Engineer: A histidine on a strand, flanked by hydrophobic side chains, marks this site on the PTS fructose transporter subunit IIA from Enterobacteriaceae.

The target sequence is: MAALTASCIDLNIQGNGAYSVLKQLATMALQNGFITDSHQFLQTLLLREKMHSTGFGSGVAVPHGKSACVKQPFVLFARKAQAIDWKASDGEDVNCWICLGVPQSGEEDQVKIIGTLCRKIIHQDFIHQLQQGDADQVLALLNQTLSS

The starting minibinder is: MRRSKERMYELFLRYFVDSIADLMERNGGKINKKELRRLLRIYESFFLFVIFSEDGREARRISRELREIVKEVMA

Predicted structure:
Amino acid sequence: MAALTASCIDLNIQGNGAYSVLKQLATMALQNGFITDSHQFLQTLLLREKMHSTGFGSGVAVPHGKSACVKQPFVLFARKAQAIDWKASDGEDVNCWICLGVPQSGEEDQVKIIGTLCRKIIHQDFIHQLQQGDADQVLALLNQTLSS
Amino acid sequence: MRRSKERMYELFLRYFVDSIADLMERNGGKINKKELRRLLRIYESFFLFVIFSEDGREARRISRELREIVKEVMA
Repeated sequence: MAALTASCIDLNIQGNGAYSVLKQLATMALQNGFITDSHQFLQTLLLREKMHSTGFGSGVAVPHGKSACVKQPFVLFARKAQAIDWKASDGEDVNCWICLGVPQSGEEDQVKIIGTLCRKIIHQDFIHQLQQGDADQVLALLNQTLSS
Repeated sequence: MRRSKERMYELFLRYFVDSIADLMERNGGKINKKELRRLLRIYESFFLFVIFSEDGREARRISRELREIVKEVMA
């Protein structure tokens, strides 16, 4: 997986519902050249949320999907000033999204990336940095986390 | 196909056990029960989708294995 760049981070996304947030994440993936079809990736993200919410707690969700339209494994980050309902496991609203996409053959990469993130998002100091950091700080944090 | 899913399960289980160890290290070798329950919910969500989206029986079996690990850690 290539390192995240500044275009992978958006600290001021808009919208007040899951569809709007996921659509913006799919648009970001398309604009970065990570996917060939933003509608197909959006559908993948929506279907994944319907199965089980990716809201893991403390204001963070991890939308993710495996799709043939994904050219390479990628991670995006988005933050919103006002948190919204994501049906998170702790009942808290979500204002931070770490979005993961992998190619159709990328199941092992998906498990490795999600597993790495799970070891970090259980720690409040990691969550605090995602919620409080500027774009450079968040970018460095995520690249540090995912470059193992 | 089945071997591929078993390998991914073993990898995911390793991350789960490592996460428990991380929590213990932060708490001076002791378990914070709230954090452990939250970790369990996170991993159960991922197992149902990432590894066993097509096989609810395997997802249920894996969930029981995670719960047994938690039970042993809390004992």

Analyst: That histidine is the target's H64. The structures and binding effects discussed here are a model's presumably sensible estimates, and none is measured. Each variant is compared with the template, the best design so far.

Engineer: Binder Y15, in the first helix, lies against target K112, G115 and R119. What does Y15W do?

Analyst: It is predicted to impair binding, and the complex has no reliable pose. The larger ring may not fit against the target helix.

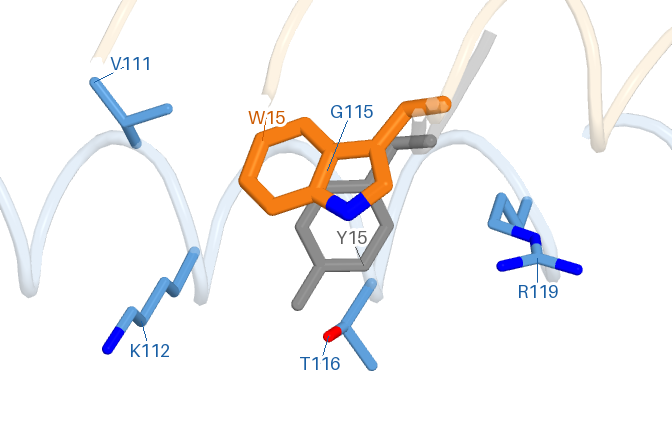
Y15W near target K112, G115 and R119, with the old side chain gray, the new one orange and target residues blue. Dashes in these pictures mark polar contacts in a single prediction; the text goes by what most predictions agree on, which may be fewer bonds.

Engineer: And S45F/F46A/S53F? In the second helix, F46 contacts target F56, H64, I114 and C118. Both serines only graze the target.

Analyst: Predicted binding is reduced, with no convincing placement. Removing a central ring could leave a cavity, though the added rings may also interfere.

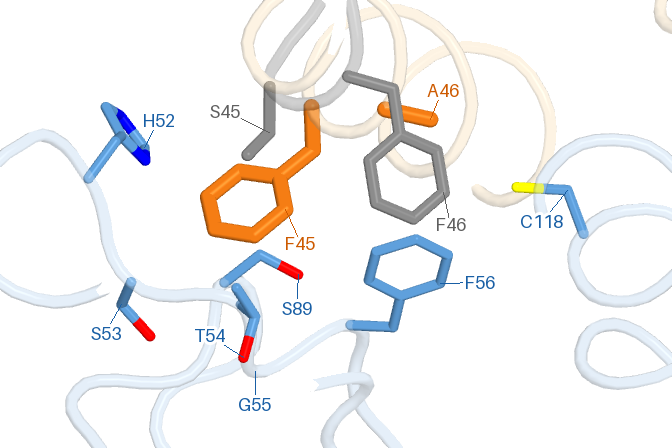
F46A and S45F near target F56 and C118.

Engineer: What about F46L alone, amid those same four target residues?

Analyst: It is predicted to improve binding and becomes the template. Leucine keeps those contacts and adds target V62, while binder I42 reaches target I121 and S45 hydrogen-bonds to target R48. A smaller hydrophobe may let the helix settle.

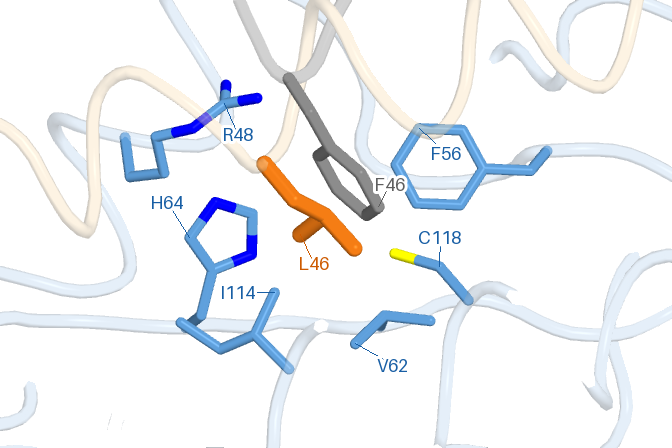
F46L among target F56, V62, H64, I114 and C118.

Engineer: Consider F12L/E35K/Y43F. F12 brushes target V111, E35 brushes I122, and Y43 rests on C118.

Analyst: This is expected to be a weaker binder. F43 still meets C118, but L12 makes no lasting contact, and binder D18 loses its salt bridge to target R119. No single edit can be blamed.

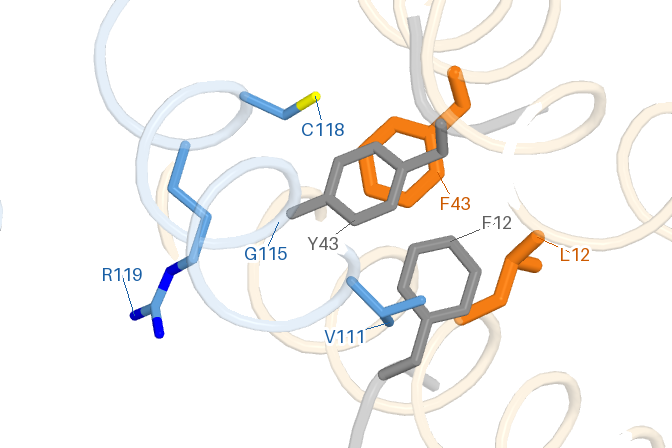
Y43F and F12L near target V111, G115 and C118.

Engineer: Binder F52 sits in a loop without a steady partner on the target. How does F52L fare?

Analyst: It is predicted to be very damaging. Leucine finds no partner either, and binder E54 loses its salt bridge to target K66. The loop may shift, but direct contacts don't explain the result.

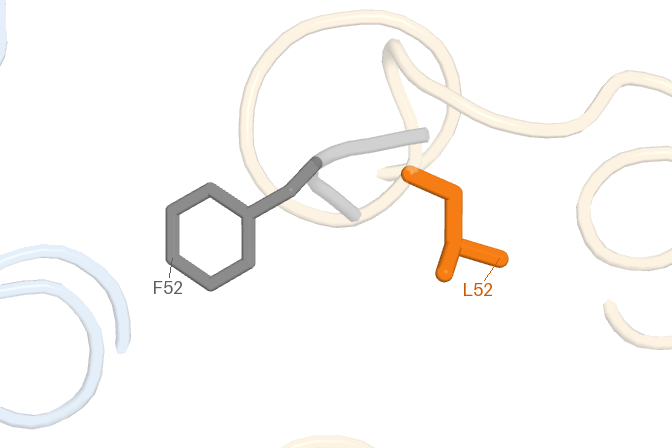
F52L, with the old binder overlaid on the new pose.

Engineer: Then L11I/R41E/I42T? L11 touches target V111 and K112, R41 skims F56 and S89, and I42 contacts F56, C118, I121 and I122.

Analyst: Predicted binding is reduced. I11 keeps its partners and E41 skims S89, but T42 loses both target isoleucines. Threonine is perhaps too small and polar for that patch, though it isn't tested alone.

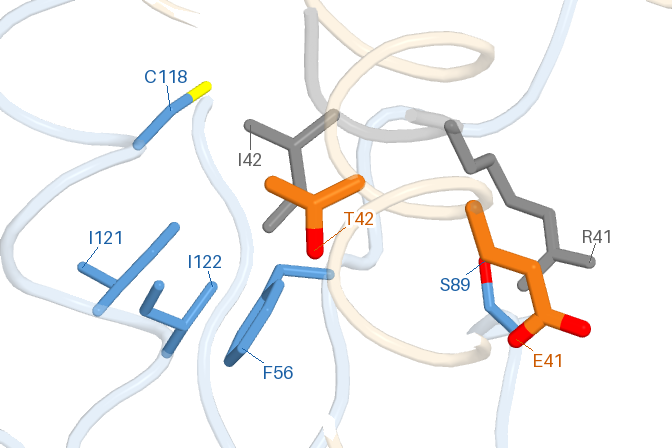
I42T and R41E near target F56, S89, I121 and I122.

Engineer: Binder S19 only just reaches target R119. What happens with S19T?

Analyst: Predicted binding is essentially unchanged, so serine stays. Threonine leans on R119, but losses elsewhere, including binder L46's contact with target H64, may offset that.

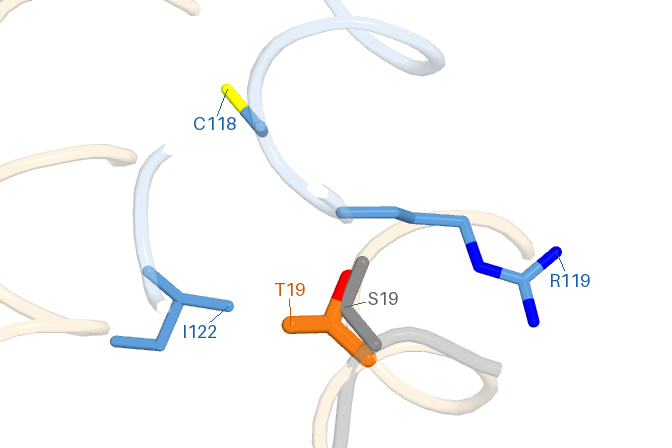
S19T near target C118, R119 and I122.

Engineer: And V50I, where the valine at the end of the second helix touches target I114?

Analyst: That is predicted to be advantageous and is carried forward. Isoleucine adds target H64 and V102, and its backbone hydrogen-bonds to K66. The extra carbon probably fills hydrophobic space beside the strands.

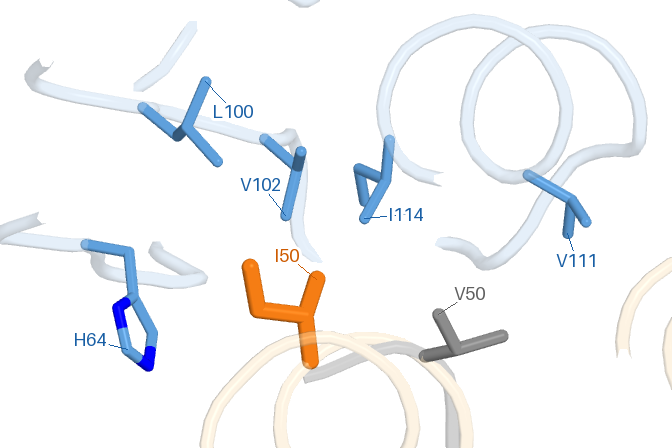
V50I among target H64, V102 and I114.

Engineer: Take R26E/Y43F/F52D. R26 hydrogen-bonds to target H123 and pairs with D125, Y43 meets C118, and F52 has no steady contact.

Analyst: The set is predicted to impair binding severely. E26 keeps the hydrogen bond, F43 stays on C118, and D52 reaches target K66. Salt bridges to target D125 and R119 disappear, which may contribute.

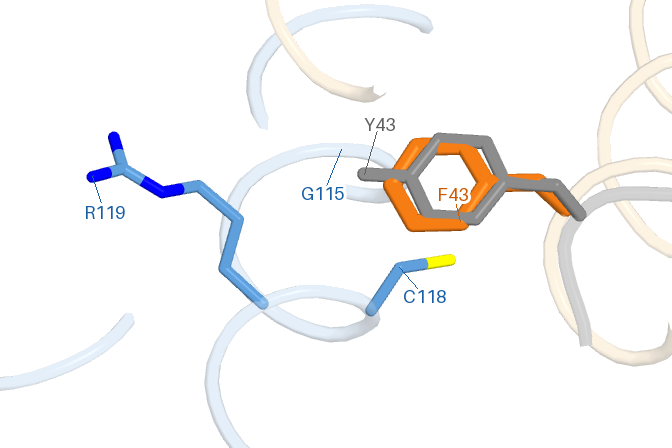
Y43F near target G115, C118 and R119.

Engineer: What of S45T/F47L/F49Q? S45 bonds to target R48 and H64, F47 covers V111, I114, G115 and C118, and F49 contacts R48, M51 and H64.

Analyst: Predicted binding is sharply reduced, and the pose is uncertain. Losing two rings while adding a polar amide plausibly weakens the hydrophobic face.

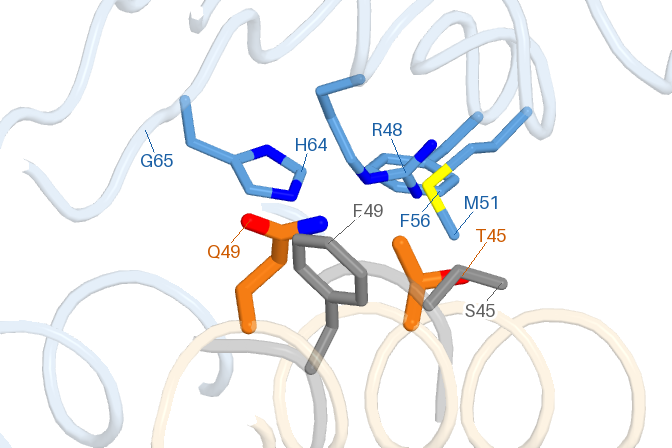
F49Q and S45T near target R48, M51 and H64, overlaid on the earlier pose.

Engineer: How about M8H/F12A/I42E? M8 spans target G106 to E108 and V111, F12 grazes V111, and I42 sits among F56, C118, I121 and I122.

Analyst: This is expected to be a far weaker binder, with no dependable pose. Burying a carboxylate among hydrophobic residues is usually costly, so I42E is a suspect, but the other edits could matter too.

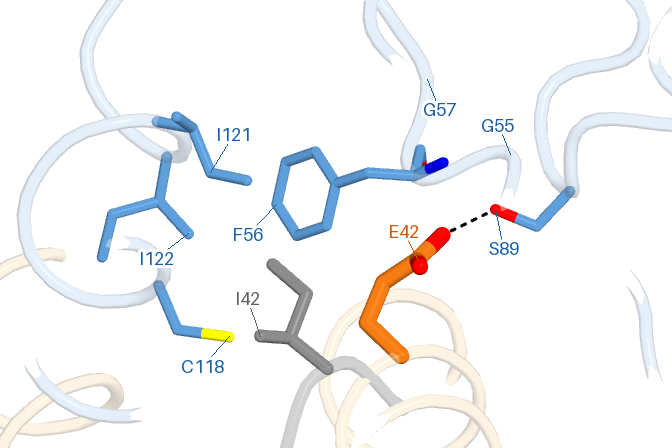
I42E near target F56, C118, I121 and I122.

Engineer: And R7E/F12Y/F49V? R7 lies against target E108, F12 grazes V111, and F49 contacts R48, M51 and H64.

Analyst: It is predicted to be highly damaging, and the model cannot place it confidently. Glutamate could repel E108, and valine may be too short to replace the ring.

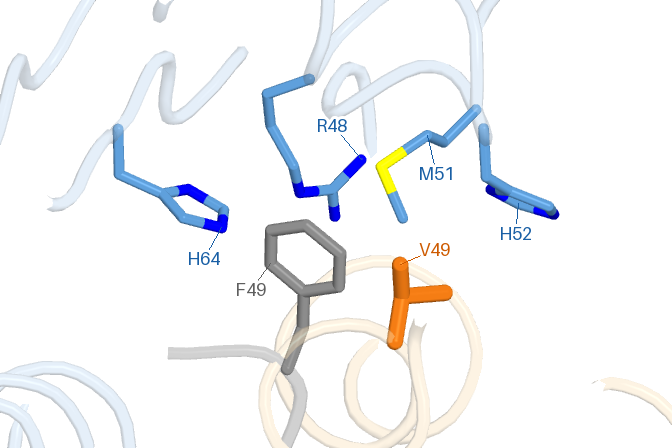
F49V near target R48, M51 and H64.

Engineer: Consider D18A/R26E/F49L. D18 pairs with target R119, R26 engages H123 and D125, and F49 has those same three partners.

Analyst: Predicted binding is greatly reduced. A18 hardly reaches R119, E26 keeps only its bond to H123, and L49 rests on target H52. Losing two salt bridges with little in return may explain it.

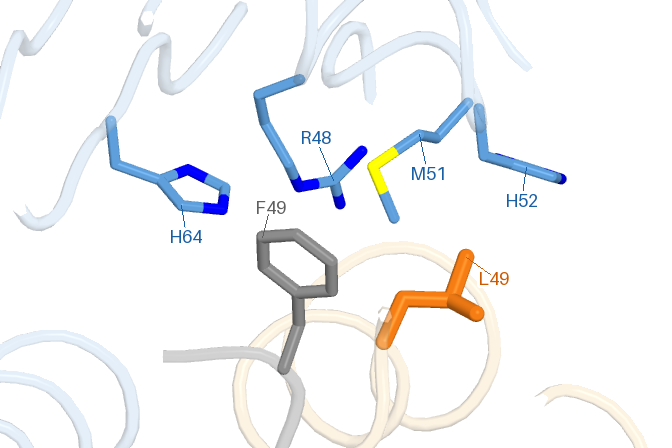
F49L near target R48, M51, H52 and H64.

Engineer: What about D18A/F49L/F52D? Again D18 pairs with target R119, F49 meets R48, M51 and H64, and F52 lacks a steady partner.

Analyst: This is expected to be a stronger binder and becomes the template. L49 now nestles among target H64, G65, K66, L100, V102 and I114, with a backbone hydrogen bond to K66. A18 touches R119, and D52 brushes K66. The leucine's new seat probably helps, but the previous variant shows that F49L doesn't guarantee it.

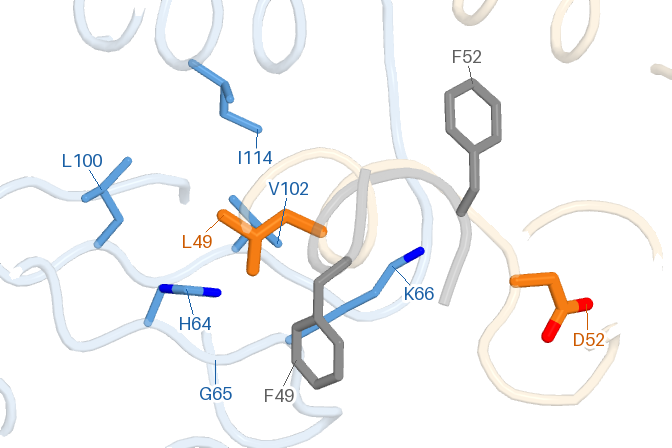
F49L and F52D near target H64, K66, L100 and V102, with the old binder overlaid on the new pose.

Engineer: And Y43F by itself, where the tyrosine rests on target C118?

Analyst: It is predicted to be tolerated, with no clear gain, so tyrosine stays. Phenylalanine makes the same contact, suggesting that the hydroxyl matters little.

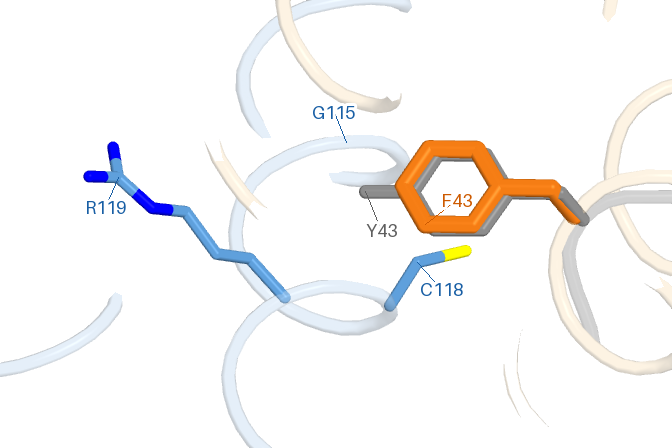
Y43F beside target G115, C118 and R119.

Engineer: Binder E58, in the third helix, makes no lasting target contact. What does E58L do?

Analyst: It is predicted to impair binding. Leucine doesn't engage the target either, so the contacts offer no explanation.

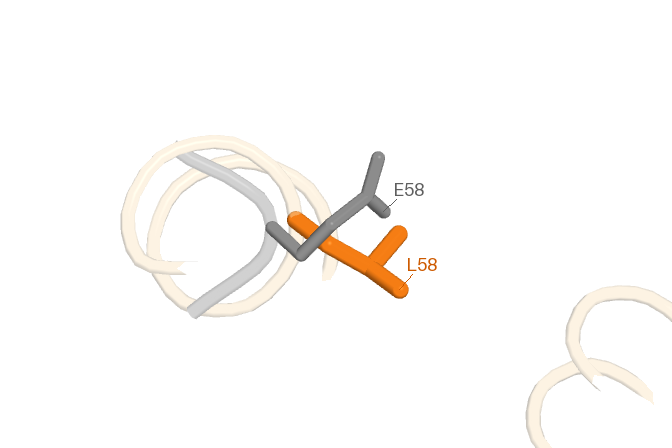
E58L in the binder's third helix.

Engineer: Binder D22 forms a salt bridge with target R119. How does D22E compare?

Analyst: Predicted binding is much reduced. The bridge survives, while binder R41 loses its hydrogen bond to target S89. The longer side chain might shift the binder, but the contacts hardly account for so large an effect.

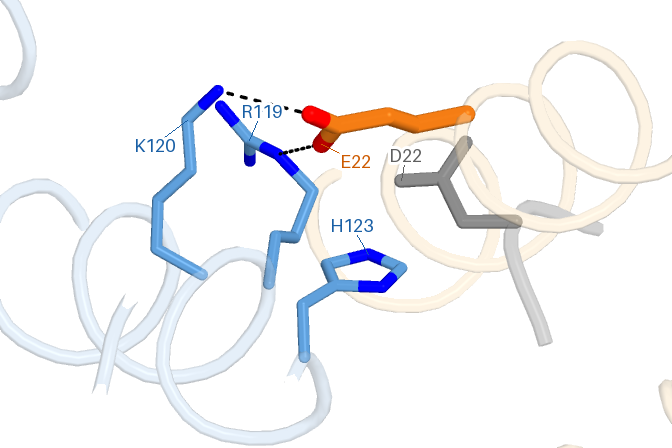
D22E near target R119, K120 and H123.

Engineer: Take R26E/R41K/L46F. R26 engages target H123 and D125, R41 hydrogen-bonds to S89, and L46 contacts V62, H64 and C118.

Analyst: The combination is predicted to improve binding and is carried forward. E26 keeps the H123 bond, K41 lies on target F56, and F46 adds L100 and I114. Binder F12 gains target I114, G115 and C118. Leucine was favored at 46 earlier, so the ring may suit the remodelled neighborhood at 49 and 50, though its share isn't isolated.

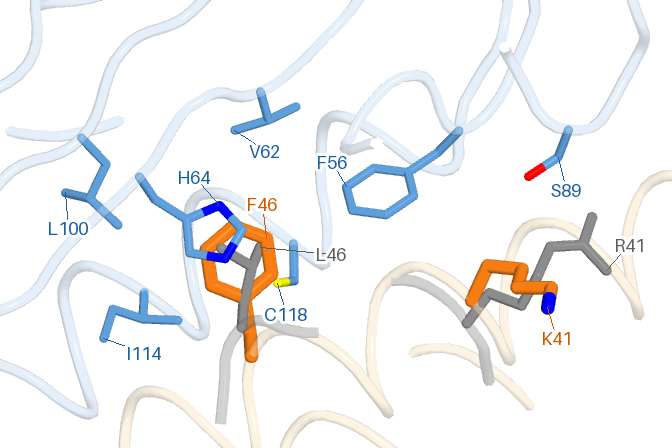
L46F and R41K near target F56, H64, L100 and I114.

Engineer: And F12Y/A18R/L48A? F12 covers target V111, I114, G115 and C118, A18 touches R119, and binder L48 grazes M51.

Analyst: This is predicted to be severely damaging. Y12 keeps only V111, and neither R18 nor A48 holds a contact. The hydroxyl may suit that hydrophobic patch poorly, and arginine may repel target R119.

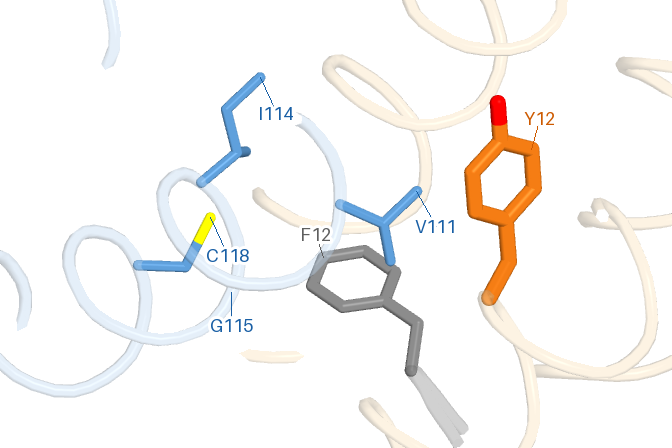
F12Y near target V111, I114, G115 and C118.

Engineer: Which design comes out best overall?

Analyst: The one carrying D18A/R26E/R41K/F49L/V50I/F52D, with F46 restored. It is expected to be a far stronger binder than the start, and its interface is modelled with confidence.

Its sequence is: MRRSKERMYELFLRYFVASIADLMEENGGKINKKELRRLLKIYESFFLLIIDSEDGREARRISRELREIVKEVMA

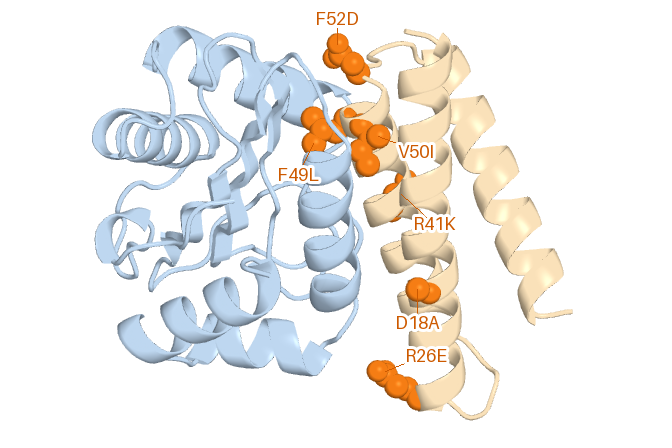
The final complex, with the target pale blue, the binder pale orange and side chains differing from the start as orange spheres.

Engineer: So what does this target want from a binder?

Analyst: The predictions favor a continuous hydrophobic face. Binder I42 covers target F56, C118 and I121, while position 46 takes phenylalanine or leucine beside H64, depending on its neighbors. Leucine at 49 and isoleucine at 50 extend that face to target V102 and V111, with both backbones bonded to K66. In the first helix, F12 and Y15 cover the target helix around G115.

At the rim, the favored design pairs binder R7 with target E108 and a short acid, D22, with R119. Binder S45 hydrogen-bonds to target R48 and H64, E26 to H123, and D52 to Q104.

The predictions argue against tryptophan at 15, glutamate at 22, and leucine at 52 or 58. Less certainly, because those edits come in groups, they disfavor polar residues at 42, alanine at 46, and replacing F12. Judge each edit in context, since F49L, F52D and R26E all appear in both favored and disfavored variants.